Side-chain preferences of a nanobody against a MoaD/ThiS family protein

The target is a MoaD/ThiS family protein from Nitrospirales. Its site spans a set of strands bearing hydrophobic and basic side chains, the neighbouring loops and helical residues, and a C-terminal stretch rich in aromatic rings.

Target sequence: MVTVLLFGQSLKDIVGASELQFEITEGTTLKSLIDAHPDPLEGLMTFLAKSEVLVTVNRKVAVIDSPIRDGDTIKLTHQTNPIFDGARWHNP

Starting nanobody (VHH): QVQLVETGGGLVQPGGSLRLSCTASGFTVGDYNMTWYRQAPGKQRELVAVIFSEDDDTNYTDSVRGRFTISRDNTKNMVYLQMNSLKPEDTAVYYCNVFNSKSWGQGTQVTVSS

Structure prediction before any mutation:
Amino acid sequence: MVTVLLFGQSLKDIVGASELQFEITEGTTLKSLIDAHPDPLEGLMTFLAKSEVLVTVNRKVAVIDSPIRDGDTIKLTHQTNPIFDGARWHNP
Amino acid sequence: QVQLVETGGGLVQPGGSLRLSCTASGFTVGDYNMTWYRQAPGKQRELVAVIFSEDDDTNYTDSVRGRFTISRDNTKNMVYLQMNSLKPEDTAVYYCNVFNSKSWGQGTQVTVSS
């Protein structure tokens, strides 16, 4: 079993949950996991393609092609960029 | 106005320690996923550490795990990077940022050399 945590409301809305668990086979990746479960996970690929999602596996910074193993925790985090929402960037 | 200012870099011997500080203004660091990145000469900027707003957990790139610690102080609106057991390979300009921001400060130089 791997645990997938969805951080950020956009990801939670797509998946319909904040936490999911999946059984996996040896030698798989996060991309393969998503491809195997399109019902809850298909919509995530749009966000992942935009480089707006931080992927971590077992507290290590990762990518969708990174290997995943039984007992791993995968965190997918989406955040809008608040610095550009009506704010002026100021660099001293 | 939104601003992030990195301080605390310097020259240190291998095996030494440094603590980097990031002072934020114009927003609350606790509401966002805060990151440290670094850029060594001739290399692309890489994510080093993140502290997550939803659960306060921390995650690291493999090369610094066990040696670096990201933390924050919401009272002072600051983010820190404690760097222990420094190696010459850690030499870089270090940047604090909000995850998924396209704007970067000047950073703070860390040089690890004997």

Numbering is sequential along each chain and follows no antibody scheme. Initially, the binder's CDR2 faces target F7, K12, R59 and K75, its CDR1 and CDR3 converge on target Q79, and its N-terminus rests against target W89 and H90. Every structure, gain, loss and tie described here is computed rather than measured.

1. The D55K+D57T variant's affinity is predicted to sink far below that of the starting design. Both aspartates originally form salt bridges with target K75, and D57 also with target R59. The variant cannot be placed reliably, plausibly because this basic patch loses two acidic partners and faces a new positive charge.

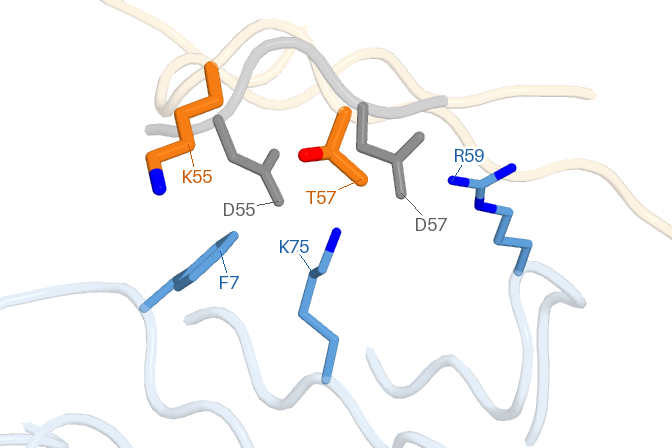
D55K+D57T laid onto the earlier pose near target F7, R59 and K75, with old side chains gray, new ones orange and target residues blue. Here and below, any dashes link polar atoms that lie close in one sampled model; the description keeps to bonds found in a majority of the models.

2. With T58G+S103W introduced, predicted affinity rises, and this becomes the running best. Binder position 58 only grazes target R59 either way, while the larger W103 in CDR3 keeps contact with target W89 and adds N91. That added surface may explain the gain, although neither change is tested alone.

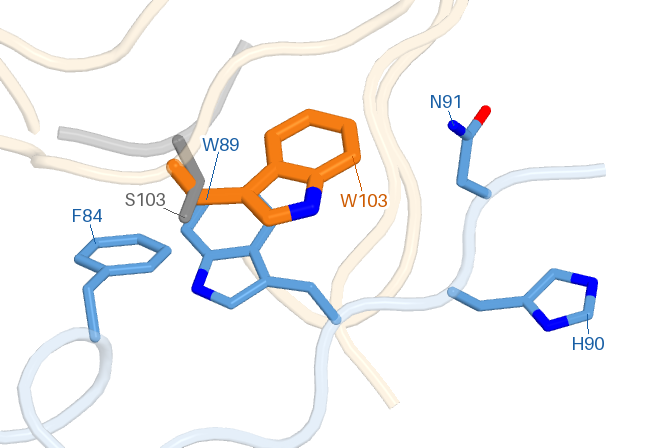
S103W beside target F84, W89, H90 and N91.

3. When it comes to F99L, modelled binding gets much better, and the change is kept. This CDR3 residue retains target L54 and its backbone hydrogen bonds, but trades packing on target E52 and V53 for Q79. Binder E54 also regains its links to target G8 and K12, lost in the previous round. The smaller leucine seems to seat the interface better.

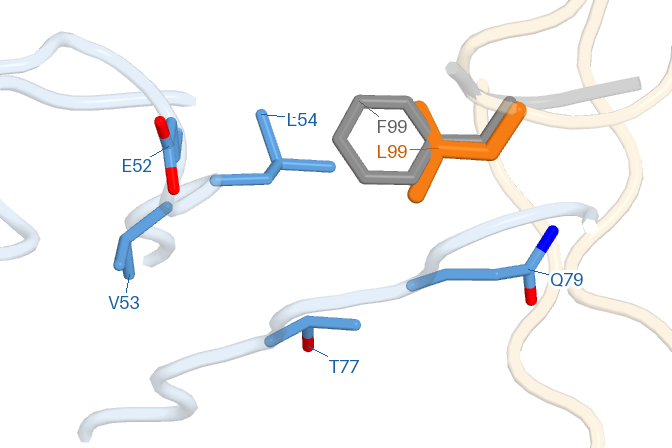
F99L among target E52, V53, L54 and Q79.

4. The F52I+V98L variant's affinity is expected to climb above the running best, which it replaces. In CDR2, I52 keeps target F7 and K75 but gives up L54, T56 and T77. In CDR3, L98 reaches beyond target F84 to N81 and I83. Fuller coverage of this hydrophobic patch may help, but the credit cannot be divided.

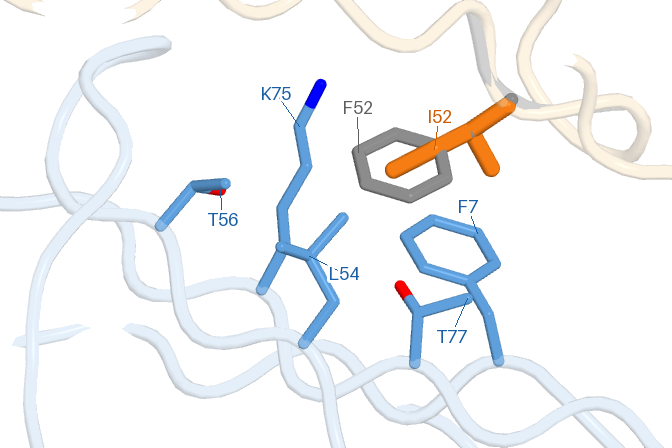
F52I facing target F7, L54, T56, K75 and T77.

5. With F27L+L99Y in place, computed affinity falls. Residue 27 in CDR1 loses target I83. Y99 gains a hydrogen bond to the backbone of target L54, but this apparently fails to offset the losses, which include leucine's backbone bonds to target Q79 and N81.

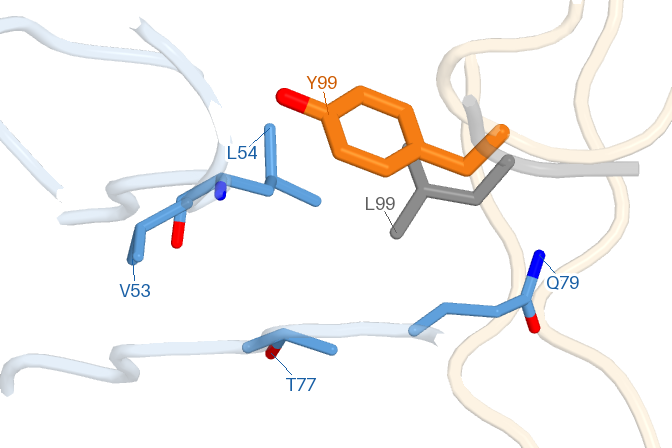
L99Y near target V53, L54, T77 and Q79.

6. For Y32R+D55S, predicted binding gets much worse. The CDR1 tyrosine lies against target Q79 and I83, whereas arginine hardly engages the surface. S55 still meets target F7 but, being uncharged, forfeits the salt bridge to target K75. Either loss could be responsible.

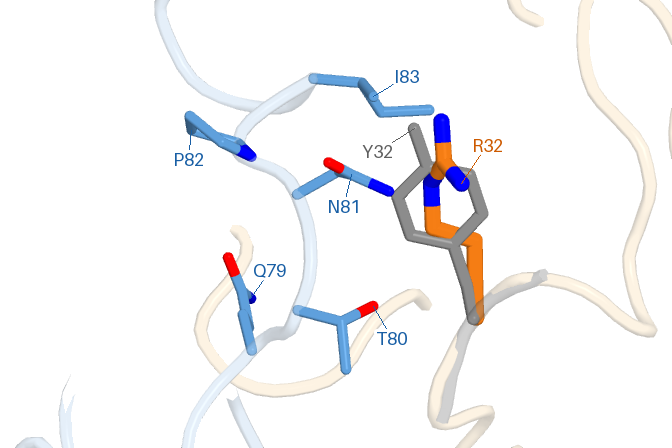
Y32R alongside target Q79 through I83.

7. The N59H+L99F variant's modelled affinity drops far below the running best. H59 in CDR2 keeps a hydrogen bond to target T56 but loses that to K75, F99 lacks the backbone bond to target N81, and the binder shifts. Round 3 makes the returning phenylalanine a likely contributor.

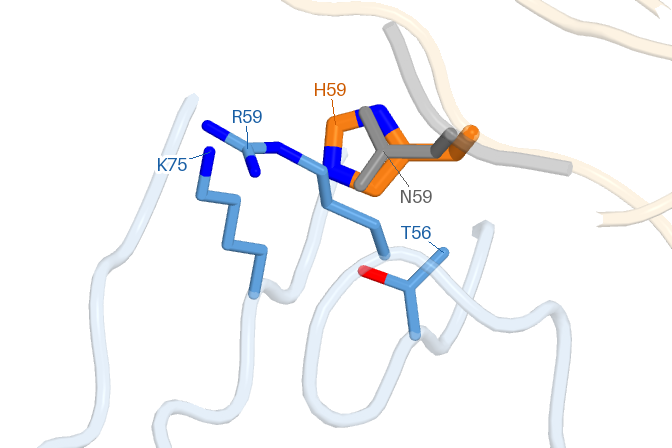
N59H with target T56, R59 and K75.

8. With F27N+Y32I introduced, predicted affinity falls steeply. Both CDR1 rings rest on target I83, and Y32 also on target Q79. Their smaller replacements merely brush these residues, suggesting that they cannot fill the same space.

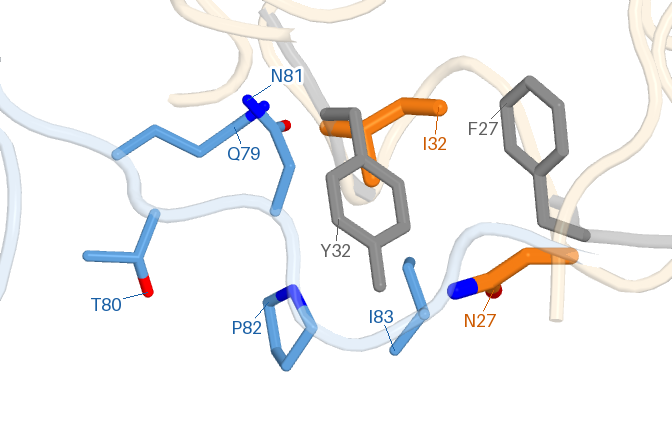
F27N+Y32I opposite target Q79 through I83.

9. As for I52W+G58W, computed binding gets far worse. Beforehand, I52 sits against target F7 and K75, and G58 scarcely meets target R59. Two indole rings may overcrowd CDR2, but no dependable bound arrangement emerges to confirm this.

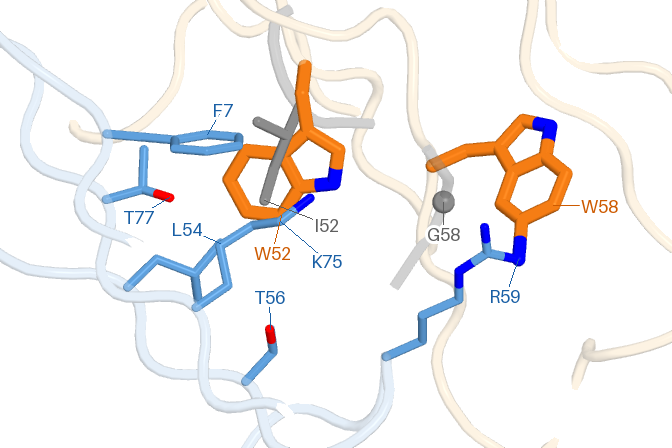
I52W+G58W with target F7, L54, R59 and K75.

10. The N33H variant's affinity is predicted to land far below the running best. Histidine keeps this CDR1 position's backbone hydrogen bond to target Q79 and adds contact with T77, but loses the side-chain bond to Q79. Binder N59 also loses its bond to target K75, and binder L99 leaves target L54. This isolated change suggests that asparagine's compact amide fits particularly well.

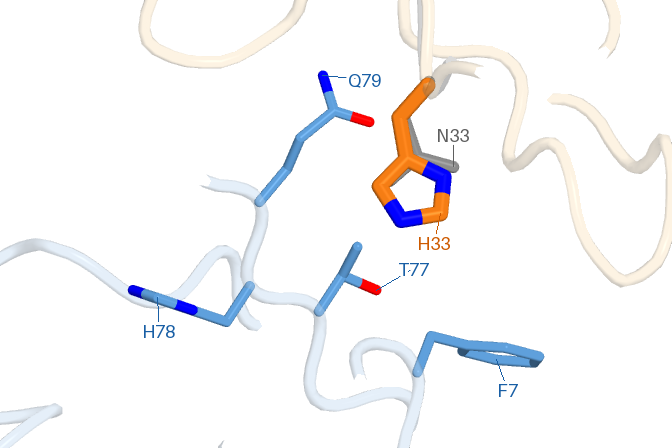
N33H near target F7, T77, H78 and Q79.

11. With N33L+G58P introduced, expected affinity falls sharply, and the binder's placement becomes uncertain. Leucine cannot reproduce asparagine's side-chain hydrogen bond to target Q79, while proline may strain CDR2 where glycine allows flexibility. Both explanations remain inferences.

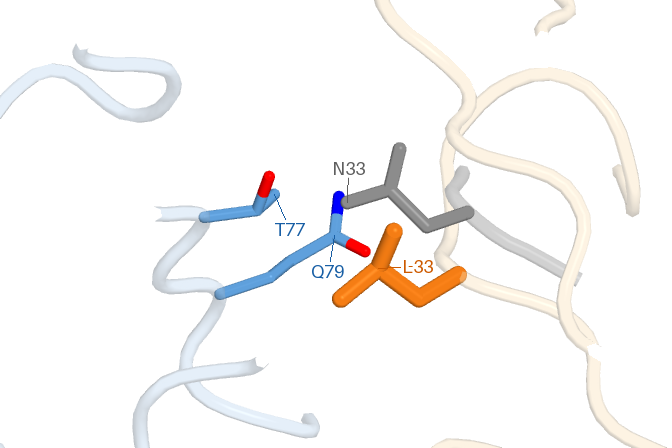
N33L beside target T77 and Q79.

12. When it comes to E54D+L99M, modelled binding gets much weaker. The shorter D54 in CDR2 retains the salt bridge to target K12 but misses the backbone of G8, so charge alone may be insufficient. M99 meanwhile loses target L54 and the bond to N81, and the pose moves.

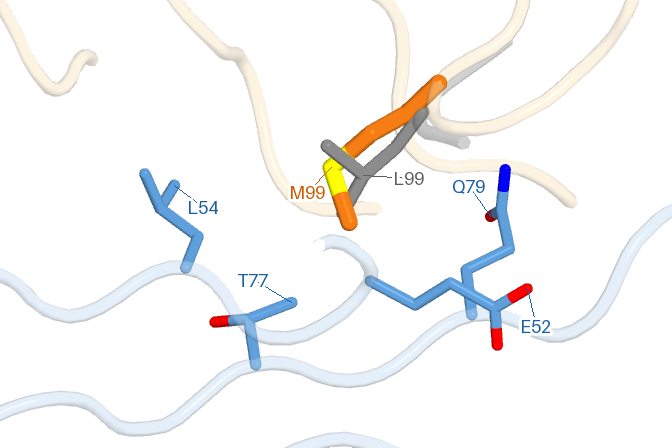
L99M among target E52, L54, T77 and Q79.

13. The N33I+L98G variant's computed affinity sinks far below the running best. I33 adds packing on target T77 and W89 but lacks the side-chain bond to Q79. G98 surrenders nearly all of leucine's contact with target N81, I83 and F84. The binder shifts, perhaps because two anchors weaken together.

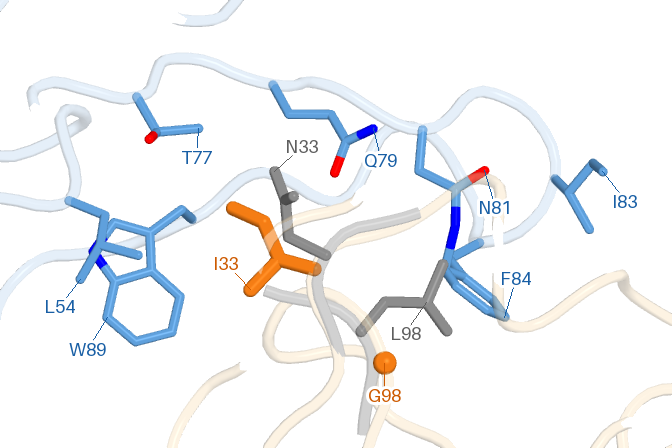
N33I+L98G with target T77, Q79, I83, F84 and W89.

14. With E54T+L98Q in place, predicted affinity drops heavily. T54 keeps target F7 but loses both G8 and K12. Q98 exchanges leucine's packing for a hydrogen bond to the backbone of target I83, probably a poor trade on a hydrophobic patch, though the two effects are not separated.

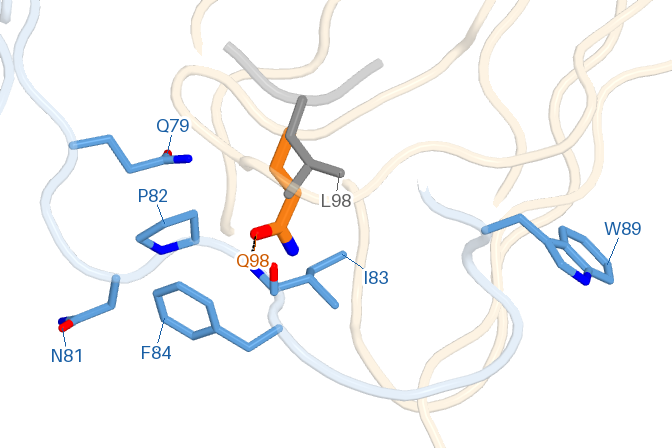
L98Q near target N81, I83 and F84.

15. For N33Q+W103V, binding is expected to get far worse. Q33 preserves the amide yet loses the side-chain bond to target Q79, hinting that length matters. V103 gains a backbone bond to target W89 but no longer reaches F84, which may add to the cost.

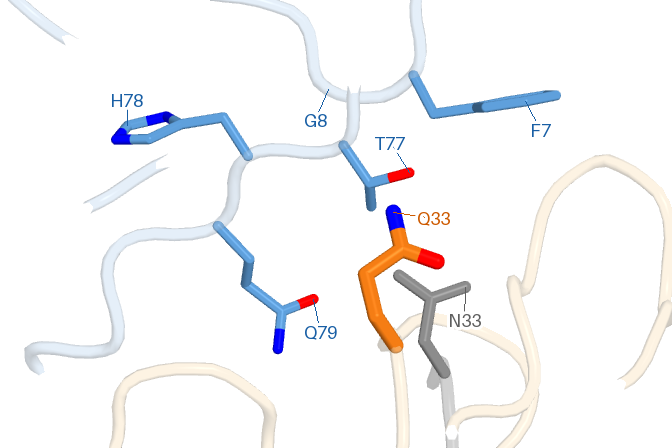
N33Q beside target F7, T77 and Q79.

16. The F27L+N59Q variant's predicted affinity stays roughly level with the running best, which is retained. L27 leaves target I83, while Q59 keeps the hydrogen bond to target T56 but not K75. Unless the changes offset each other, these lost contacts appear dispensable, pointing to position 99 in rounds 5 and 7.

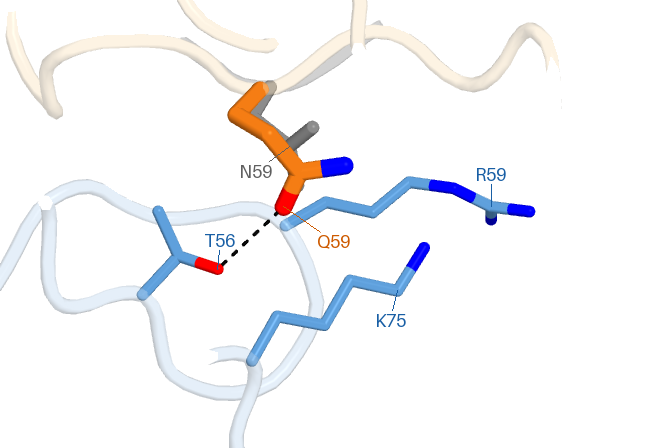
N59Q facing target T56, R59 and K75.

17. With Y32S introduced, modelled affinity falls. Serine loses target I83 and hardly reaches Q79. Binder V2 and L98 also part from target I83, and binder L99 loses its backbone bond to target Q79, so the tyrosine ring may support its neighbours as well.

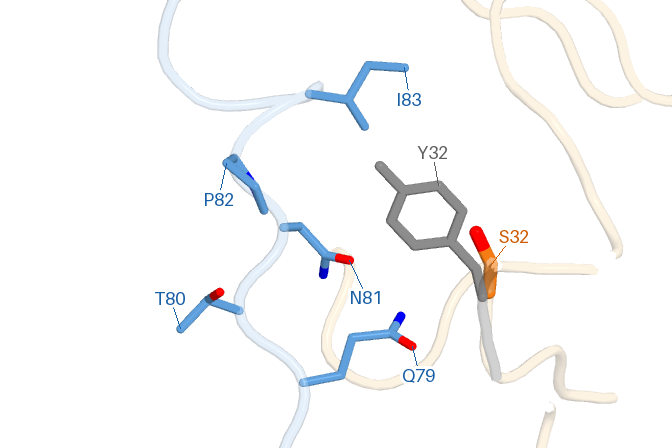
Y32S alongside target Q79 through I83.

The best design overall comes from round 4. It carries F52I+T58G+V98L+F99L+S103W and is predicted to bind far better than the start.

Final sequence: QVQLVETGGGLVQPGGSLRLSCTASGFTVGDYNMTWYRQAPGKQRELVAVIISEDDDGNYTDSVRGRFTISRDNTKNMVYLQMNSLKPEDTAVYYCNLLNSKWWGQGTQVTVSS

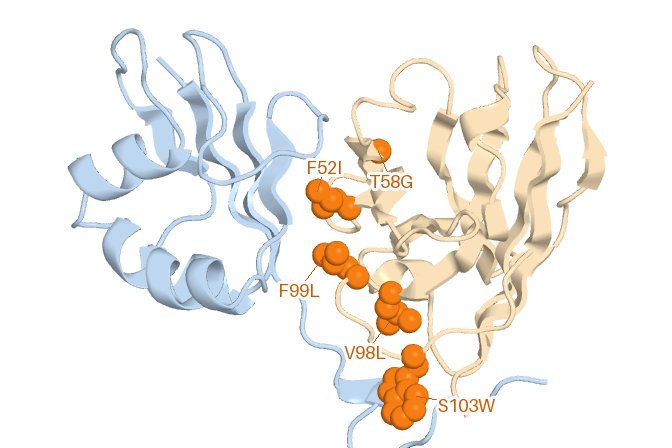
The whole final complex, with the target pale blue, the binder pale orange and side chains that differ from the start as orange spheres.

The predictions favor a binder that meets the target's basic residues with an acidic CDR2: binder E54 for target K12 and the G8 backbone, and binder D55 and D57 for the patch formed by target K75 and R59. Every variant altering these acids fares much worse, although each carries two changes. Around target Q79, single changes give firmer evidence for a short amide at binder position 33, tyrosine at 32, and leucine rather than phenylalanine at 99.

Toward target I83, F84 and W89, the predictions favor substantial hydrophobic side chains, binder L98 and W103, whose gains come jointly with I52 and G58 respectively. Binder positions 27 and 59 appear to tolerate conservative replacement. The changes to avoid, by these estimates, are removing CDR2's negative charges, replacing N33 or L99, shrinking Y32, making position 98 tiny or polar, and loading positions 52 and 58 with bulky rings.